A phenylalanine sits between a lysine and an aspartate on the helical, highly charged surface of our target, the molybdopterin synthase catalytic subunit from Methanobacteriales. The binder facing it is an antibody Fv. Every structure and outcome here is a model's prediction, plausible but untested by experiment.

Target sequence: MVIKIVEKDDEYYEIQDLVDSLKKDKKIDESGAIFTFEGFVRGTEKSNEGEKIVDKMILTTPNKEKAQKDLEKIAESVKIKYGIFRVAIIHFIGEFYTGDPLFLTAVLGPHRNETLDALKEVIERTKFDVEFKKEEISSTGTKIIMAGG

Starting binder: VH: DVQLQESGPSLVKPSQTLSLTCSVTGDSDTDNKWSWIRKFPGNRLEYMGYVYYDGNTFYNPSLKSRISITRDTSKNQYYLDLNSVTTEDTATYYCANLLRGYWGQGTLVTVSA VL: DIVLTQSPATLSVTPGNSVSLSCRASQSIANDLHWYQQKSHESPRLLIKYADNLFSGIPSRFSGSGSGTDFTLSINSVETEDFGMYFCQQDLSKLLTFGGGTKLEIK

Computed backbone of the complex, before any changes:
């Protein structure tokens, strides 16, 4: 199943690709829900002087192999914990502008409640447990933000 | 910075309802799971349950007939009600966001006649 | 319920020496095992997430290992500030459970 960290300019993915992949799963006849989430780059951020314009965001990871393994751990855990059948994750790294997709995920499960709970956990753990280094370039300068914050 | 603070009575009589409030400040991410955990004398920790910001709950089955966890999103507050308490409910009660590693200071609640 | 058994119950160590604390689960919990430190009159402090991920702000002398049913917290060169209680906690199930704890004390 698709769980990948991808250089933004090397490959193109959209949510429908993940949905199409999930619908080919061998458990599709037992399935009753797909939930999706797309995280994308915001054009503004709050500061002491109000909102500022974010011109560019650069996202890297100090260890791509570890980040890949951490995403795989998330997928394994939520499949077991919630009894869902498949998790698809595409996380982009590289250089981003406002509106660019950053993070695509979709989950396939038997019923809506556990499938939604699984999606929520994938989103939260990816945000806080996977190591990324974030730089935002704005009208007031460059700001470095570590993953999870 | 995220800060969690438990508040409520320190003494509750048997058969009454224990009611605690968790006040959360500094959190810019409101789509989260907020948990209650208690620590008994002798250092045993027990998970009580959670509420999501959207109101979805889970309760420890051993407490299911007695427990309610609710929220007031406008105040960023989360509430624990535990009905029909006995002396065995004497514990330090914590609210927490376990994924992010945030815990309140804890509040000792004694159940005594 | 998933039962977590911690051993030893008490571990005496001279500062500067290294120690390992054990947590064993009654069934496989994959990597969904977390470690906490709790000192007297303090709240639990998250040390390790998901078996081996060091939490932000935790000194590198702490590390975790294991998967499935057997997990270890290691402290290289114990410092005086490290004495206290250590708990493991699993969240592979919705019903989270904690181990009984290991007390780390000065020898």

Numbering runs sequentially along each chain, without an antibody numbering scheme. Each candidate is compared with the template, meaning the best design so far.

Problem: What does light-chain L92→R do in CDR-L3?

Solution: Predicted binding is improved, and this candidate becomes the template. Like leucine, arginine lies against target I80, presumably using its hydrocarbon stem. Nearby, light-chain D91 gains a salt bridge to target K81, and light-chain Y50 a hydrogen bond to target D129, while salt bridges to target K73 and D117 disappear. The benefit may come from these indirect adjustments.

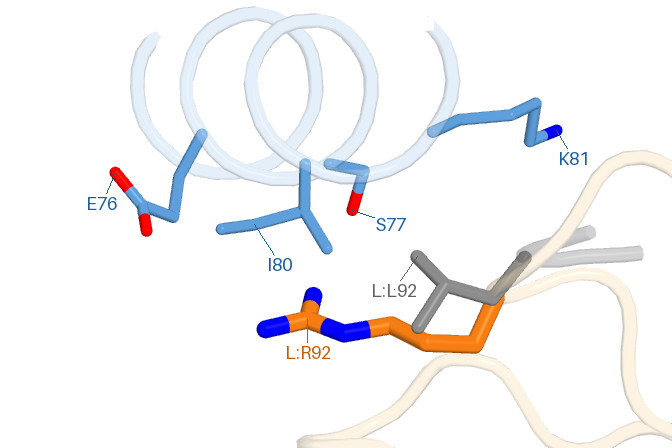
Light-chain L92→R near target S77, I80 and K81, with the old side chain gray, the new one orange and target residues blue. In every panel, a dashed line is a polar contact in that particular model; the text goes by what most predictions agree on, which may be fewer bonds.

Problem: How does light-chain A30→L fare in CDR-L1?

Solution: Predicted binding is sharply reduced, so the template stays. Alanine has no consistent contact with the target, and with leucine the model cannot settle on a docking arrangement. That leaves no contacts from which to read a cause.

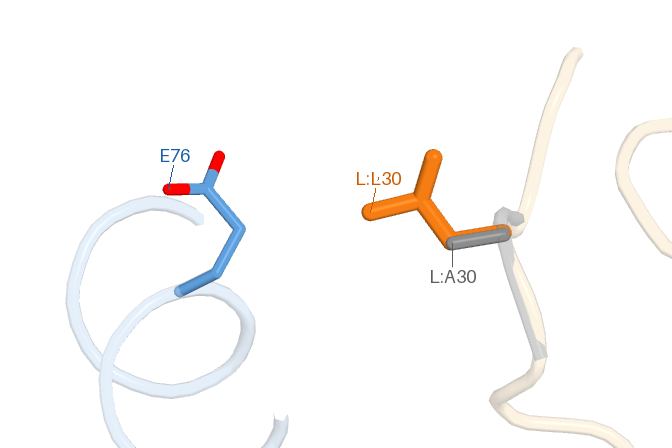
Light-chain A30→L near target E76, laid onto the template's pose.

Problem: What about the next position in that loop, with light-chain N31→D?

Solution: The result is a large reduction in predicted binding. Asparagine rests against target K73, whereas aspartate hydrogen-bonds to target S77 and forms a salt bridge with target R125. However, the whole binder shifts, and the heavy chain loses its salt bridge to target K120 and a hydrogen bond to target D117. The new pairings seem not to repay that disruption, and N31 stays.

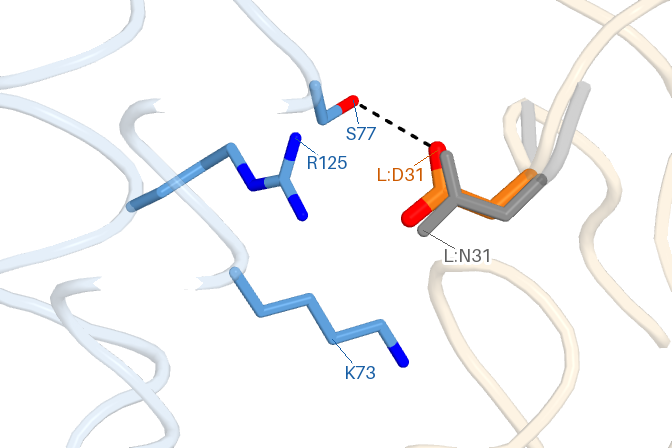
Light-chain N31→D with target K73, S77 and R125, the old binder laid onto the new pose.

Problem: What happens with heavy-chain Y50→K in CDR-H2?

Solution: Again, predicted binding is greatly reduced. The tyrosine only grazes target Y82 and D117, and although lysine could in principle pair with that aspartate, no reliable pose emerges. The ring may help support the antibody's own binding surface, and the template keeps it.

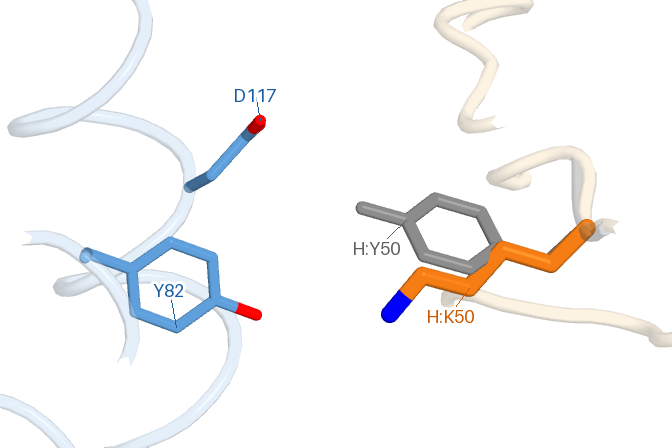
Heavy-chain Y50→K near target Y82 and D117, laid onto the template's pose.

Problem: How does the combination light-chain N31→D/R92→L/K94→R perform?

Solution: Predicted binding is much reduced, and none of these mutations is kept. In the template, the three positions meet target K73, I80 and the K81–Y82 pair, respectively. The candidate has no dependable placement. N31→D is a suspect, given its result alone, but this combination cannot isolate the cause.

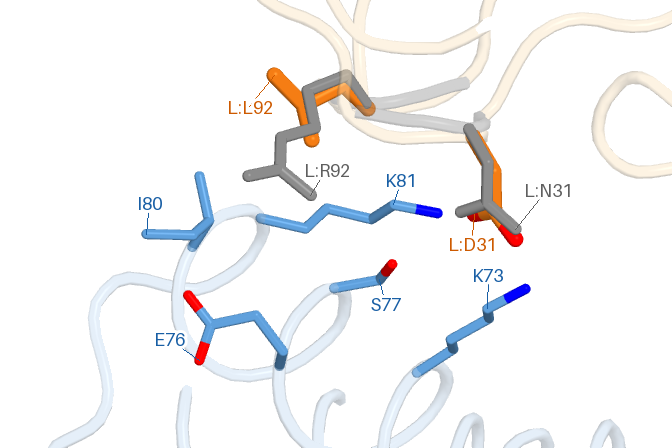
Light-chain N31→D/R92→L near target K73, S77, I80 and K81, laid onto the template's pose.

Problem: And the combination light-chain A30→L/R92→L/K94→R?

Solution: This time predicted binding is improved, and all three mutations enter the template. L30 reaches target E76, where alanine had no stable contact. The restored L92 covers target S77 as well as I80, and R94 lies against target K81 and Y82, as lysine did.

No single mutation can take the credit. Still, A30→L fares very differently here than it does alone, so its effect depends on its company. Perhaps a leucine at position 30 is easier to accommodate with leucine than with arginine at 92.

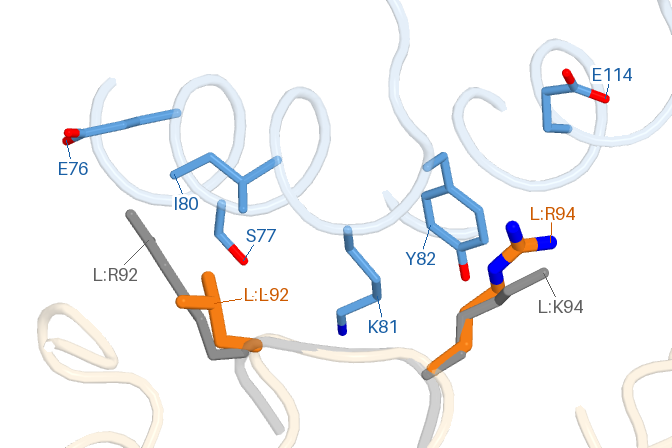
Light-chain R92→L/K94→R near target S77, I80, K81 and Y82.

Problem: What does an aromatic ring do there, in light-chain L30→F?

Solution: Predicted binding is strongly reduced, so leucine remains. Phenylalanine trades contact with target E76 for contact with I80, and light-chain R94 gains a hydrogen bond to the backbone of target K81. The ring might crowd light-chain L92, which already covers I80, but the contacts do not explain so large a drop.

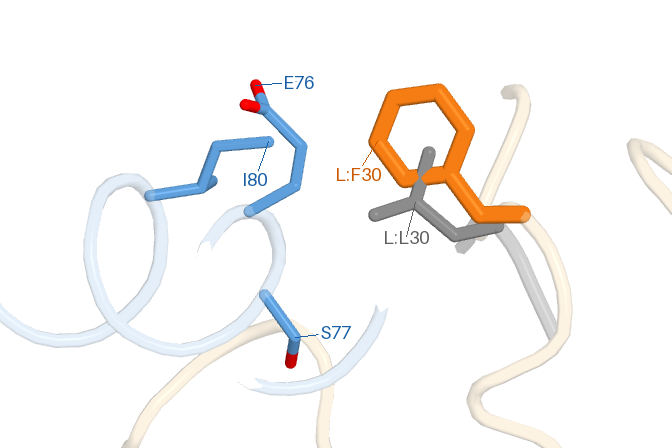
Light-chain L30→F near target E76, S77 and I80.

Problem: How does CDR-L2 respond to light-chain Y50→E?

Solution: A steep reduction in predicted binding follows, and the template is retained. Tyrosine both lies against and hydrogen-bonds to target R125 and D129, whereas the glutamate candidate yields no trustworthy pose. A neutral ring with a hydroxyl can serve both of these opposite charges. Glutamate probably gives up that packing while repelling D129.

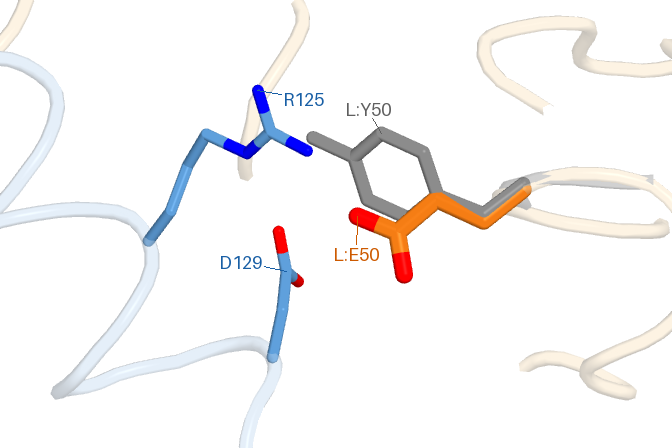
Light-chain Y50→E near target R125 and D129, laid onto the template's pose.

Problem: What comes of pairing heavy-chain L99→F with light-chain K49→P/L92→I?

Solution: Predicted binding is heavily reduced, and all three are discarded. In CDR-H3, leucine contacts target E124 and R125, but phenylalanine meets target K120 and E121 in a shifted pose. Proline at the light-chain framework position removes a salt bridge to target D129, while I92 keeps leucine's contacts.

The heavy chain picks up target R112 and N113 but loses its salt bridge to E121. Either the bulky ring or the proline could drive the shift, and this candidate cannot separate them.

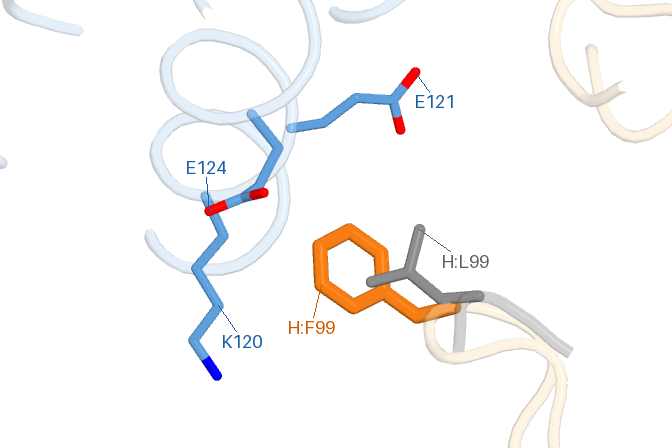
Heavy-chain L99→F with target K120, E121 and E124, the old binder laid onto the new pose.

Problem: What does heavy-chain L99→H do on its own?

Solution: Histidine gives improved predicted binding and joins the template. It keeps leucine's packing against target E124 and R125, extends it to F128 and D129, and hydrogen-bonds to both E124 and D129. A compact ring with polar nitrogens appears well matched to this spot, where acidic groups surround an aromatic side chain.

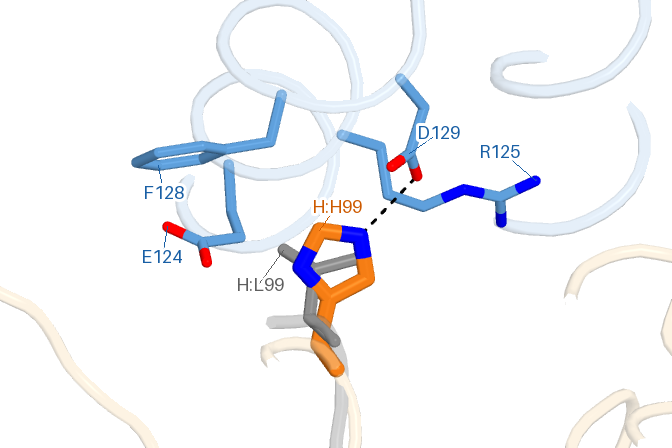
Heavy-chain L99→H among target E124, R125, F128 and D129.

Problem: What is the effect of heavy-chain K33→R in CDR-H1?

Solution: Predicted binding is reduced, and lysine stays. Both side chains form a salt bridge with target E121 and sit close to the like charge of target K81. Arginine also adds a hydrogen bond to target Y82, so the contacts alone do not account for the loss. Its larger charged head may be harder to fit beside K81.

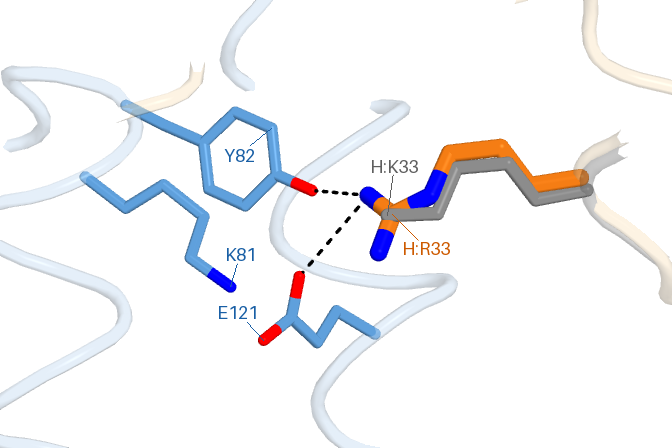
Heavy-chain K33→R near target K81, Y82 and E121.

Problem: How does light-chain L92→I behave by itself?

Solution: Predicted binding is essentially unchanged, and the template keeps leucine. Isoleucine covers the same target residues, S77 and I80, although light-chain L30 loses touch with S77. The position seems to tolerate either branching pattern at this size, which also makes L92→I an unlikely cause of the earlier shifted pose.

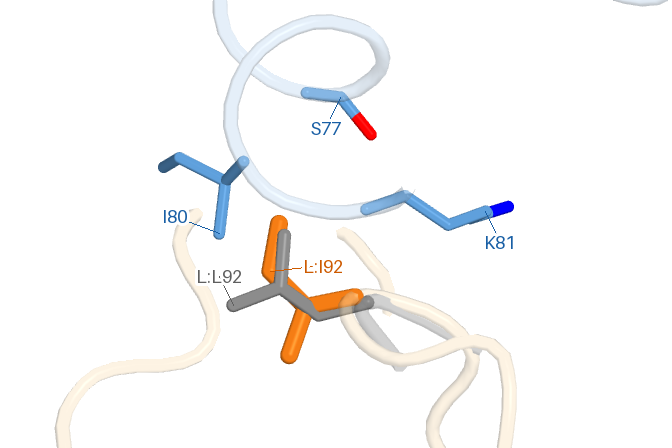
Light-chain L92→I near target S77, I80 and K81.

Problem: Where does light-chain Y50→K/L92→I/R94→L lead?

Solution: It leads to reduced predicted binding, and is not carried forward. K50 forms a salt bridge with target D129 but gives up tyrosine's hold on target R125. I92 and L94 keep their predecessors' packing partners. Elsewhere, a hydrogen bond to target K66 appears, and the one from heavy-chain Y50 to target D117 vanishes.

Since L92→I is neutral alone, suspicion falls on the other two. Losing the R125 contact is a plausible cost, but R94→L may contribute.

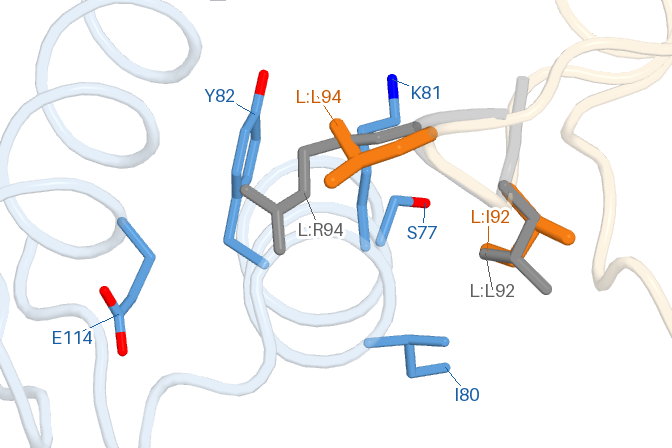
Light-chain L92→I/R94→L near target S77, I80, K81 and Y82.

Problem: What changes with light-chain L92→F?

Solution: Predicted binding is reduced, so L92 remains. Phenylalanine retains target I80, but neither it nor light-chain L30 now touches target S77. Arginine at 92 also lacks that contact and is favorable in the starting design, so S77 is probably not the whole story. A broad, rigid ring may fit poorly alongside L30.

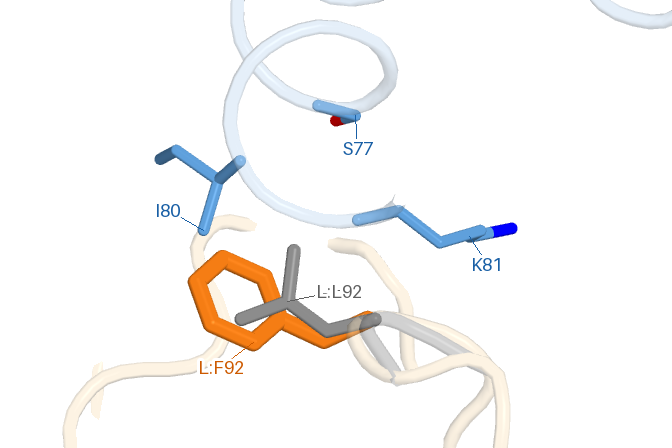
Light-chain L92→F near target S77, I80 and K81.

Problem: How does heavy-chain H99→N compare with the template?

Solution: The model gives reduced predicted binding, and histidine is kept. Asparagine only brushes target E124, losing the hydrogen bonds and the packing against target R125, F128 and D129. Polarity alone seems insufficient here without the ring's reach and surface.

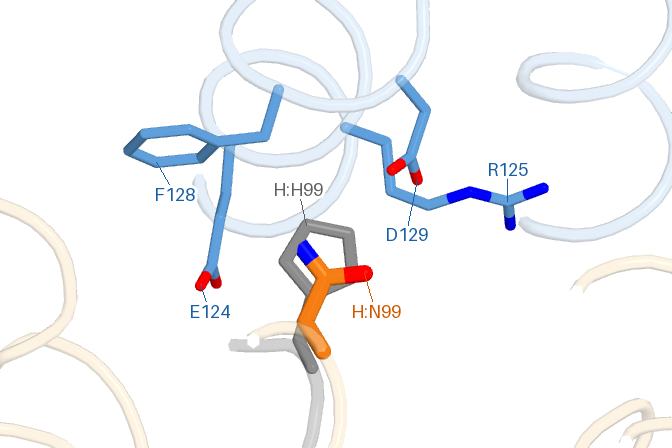
Heavy-chain H99→N near target E124, R125, F128 and D129.

The best design overall carries light-chain A30→L/K94→R and heavy-chain L99→H, with light-chain position 92 back at its original leucine. Its interface is modelled with confidence, and predicted binding is greatly improved over the start.

Final binder: VH: DVQLQESGPSLVKPSQTLSLTCSVTGDSDTDNKWSWIRKFPGNRLEYMGYVYYDGNTFYNPSLKSRISITRDTSKNQYYLDLNSVTTEDTATYYCANLHRGYWGQGTLVTVSA VL: DIVLTQSPATLSVTPGNSVSLSCRASQSILNDLHWYQQKSHESPRLLIKYADNLFSGIPSRFSGSGSGTDFTLSINSVETEDFGMYFCQQDLSRLLTFGGGTKLEIK

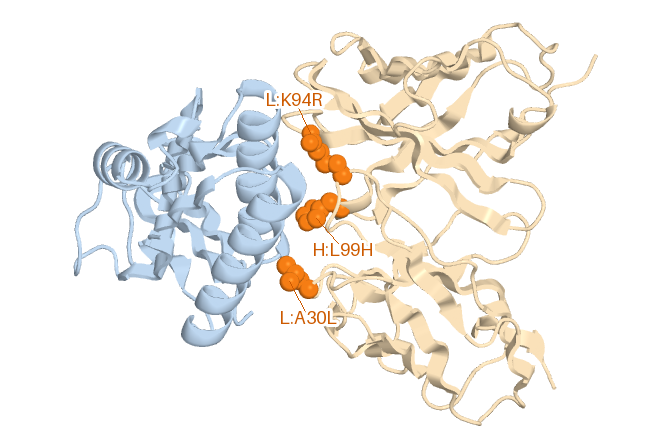
The whole final complex, with the target pale blue, the binder pale orange and side chains that differ from the start as orange spheres.

For this target, the predictions favor rings that can both pack and hydrogen-bond around its E124, R125, F128 and D129: histidine at heavy-chain 99 and tyrosine at light-chain 50. Over target E76, S77 and I80, they favor medium-sized aliphatic side chains, with leucine at light-chain 30 and leucine or isoleucine at 92. That pairing is favored alongside light-chain R94, which lies against target K81 and Y82.

Charged partners complete the modelled interface. Heavy-chain K33, D54 and R100 meet target E121, K120 and E124, while light-chain D32, K49 and D91 meet target R125, D129 and K81. Heavy-chain Y50 and N56 hydrogen-bond to target D117.

The predictions argue against phenylalanine at light-chain 30 or 92, aspartate at light-chain 31, a charge in place of either chain's Y50, arginine at heavy-chain 33 and asparagine at heavy-chain 99. On this surface, they favor side chains that fit their neighbors and preserve the pose over those that merely add a salt bridge or hydrogen bond.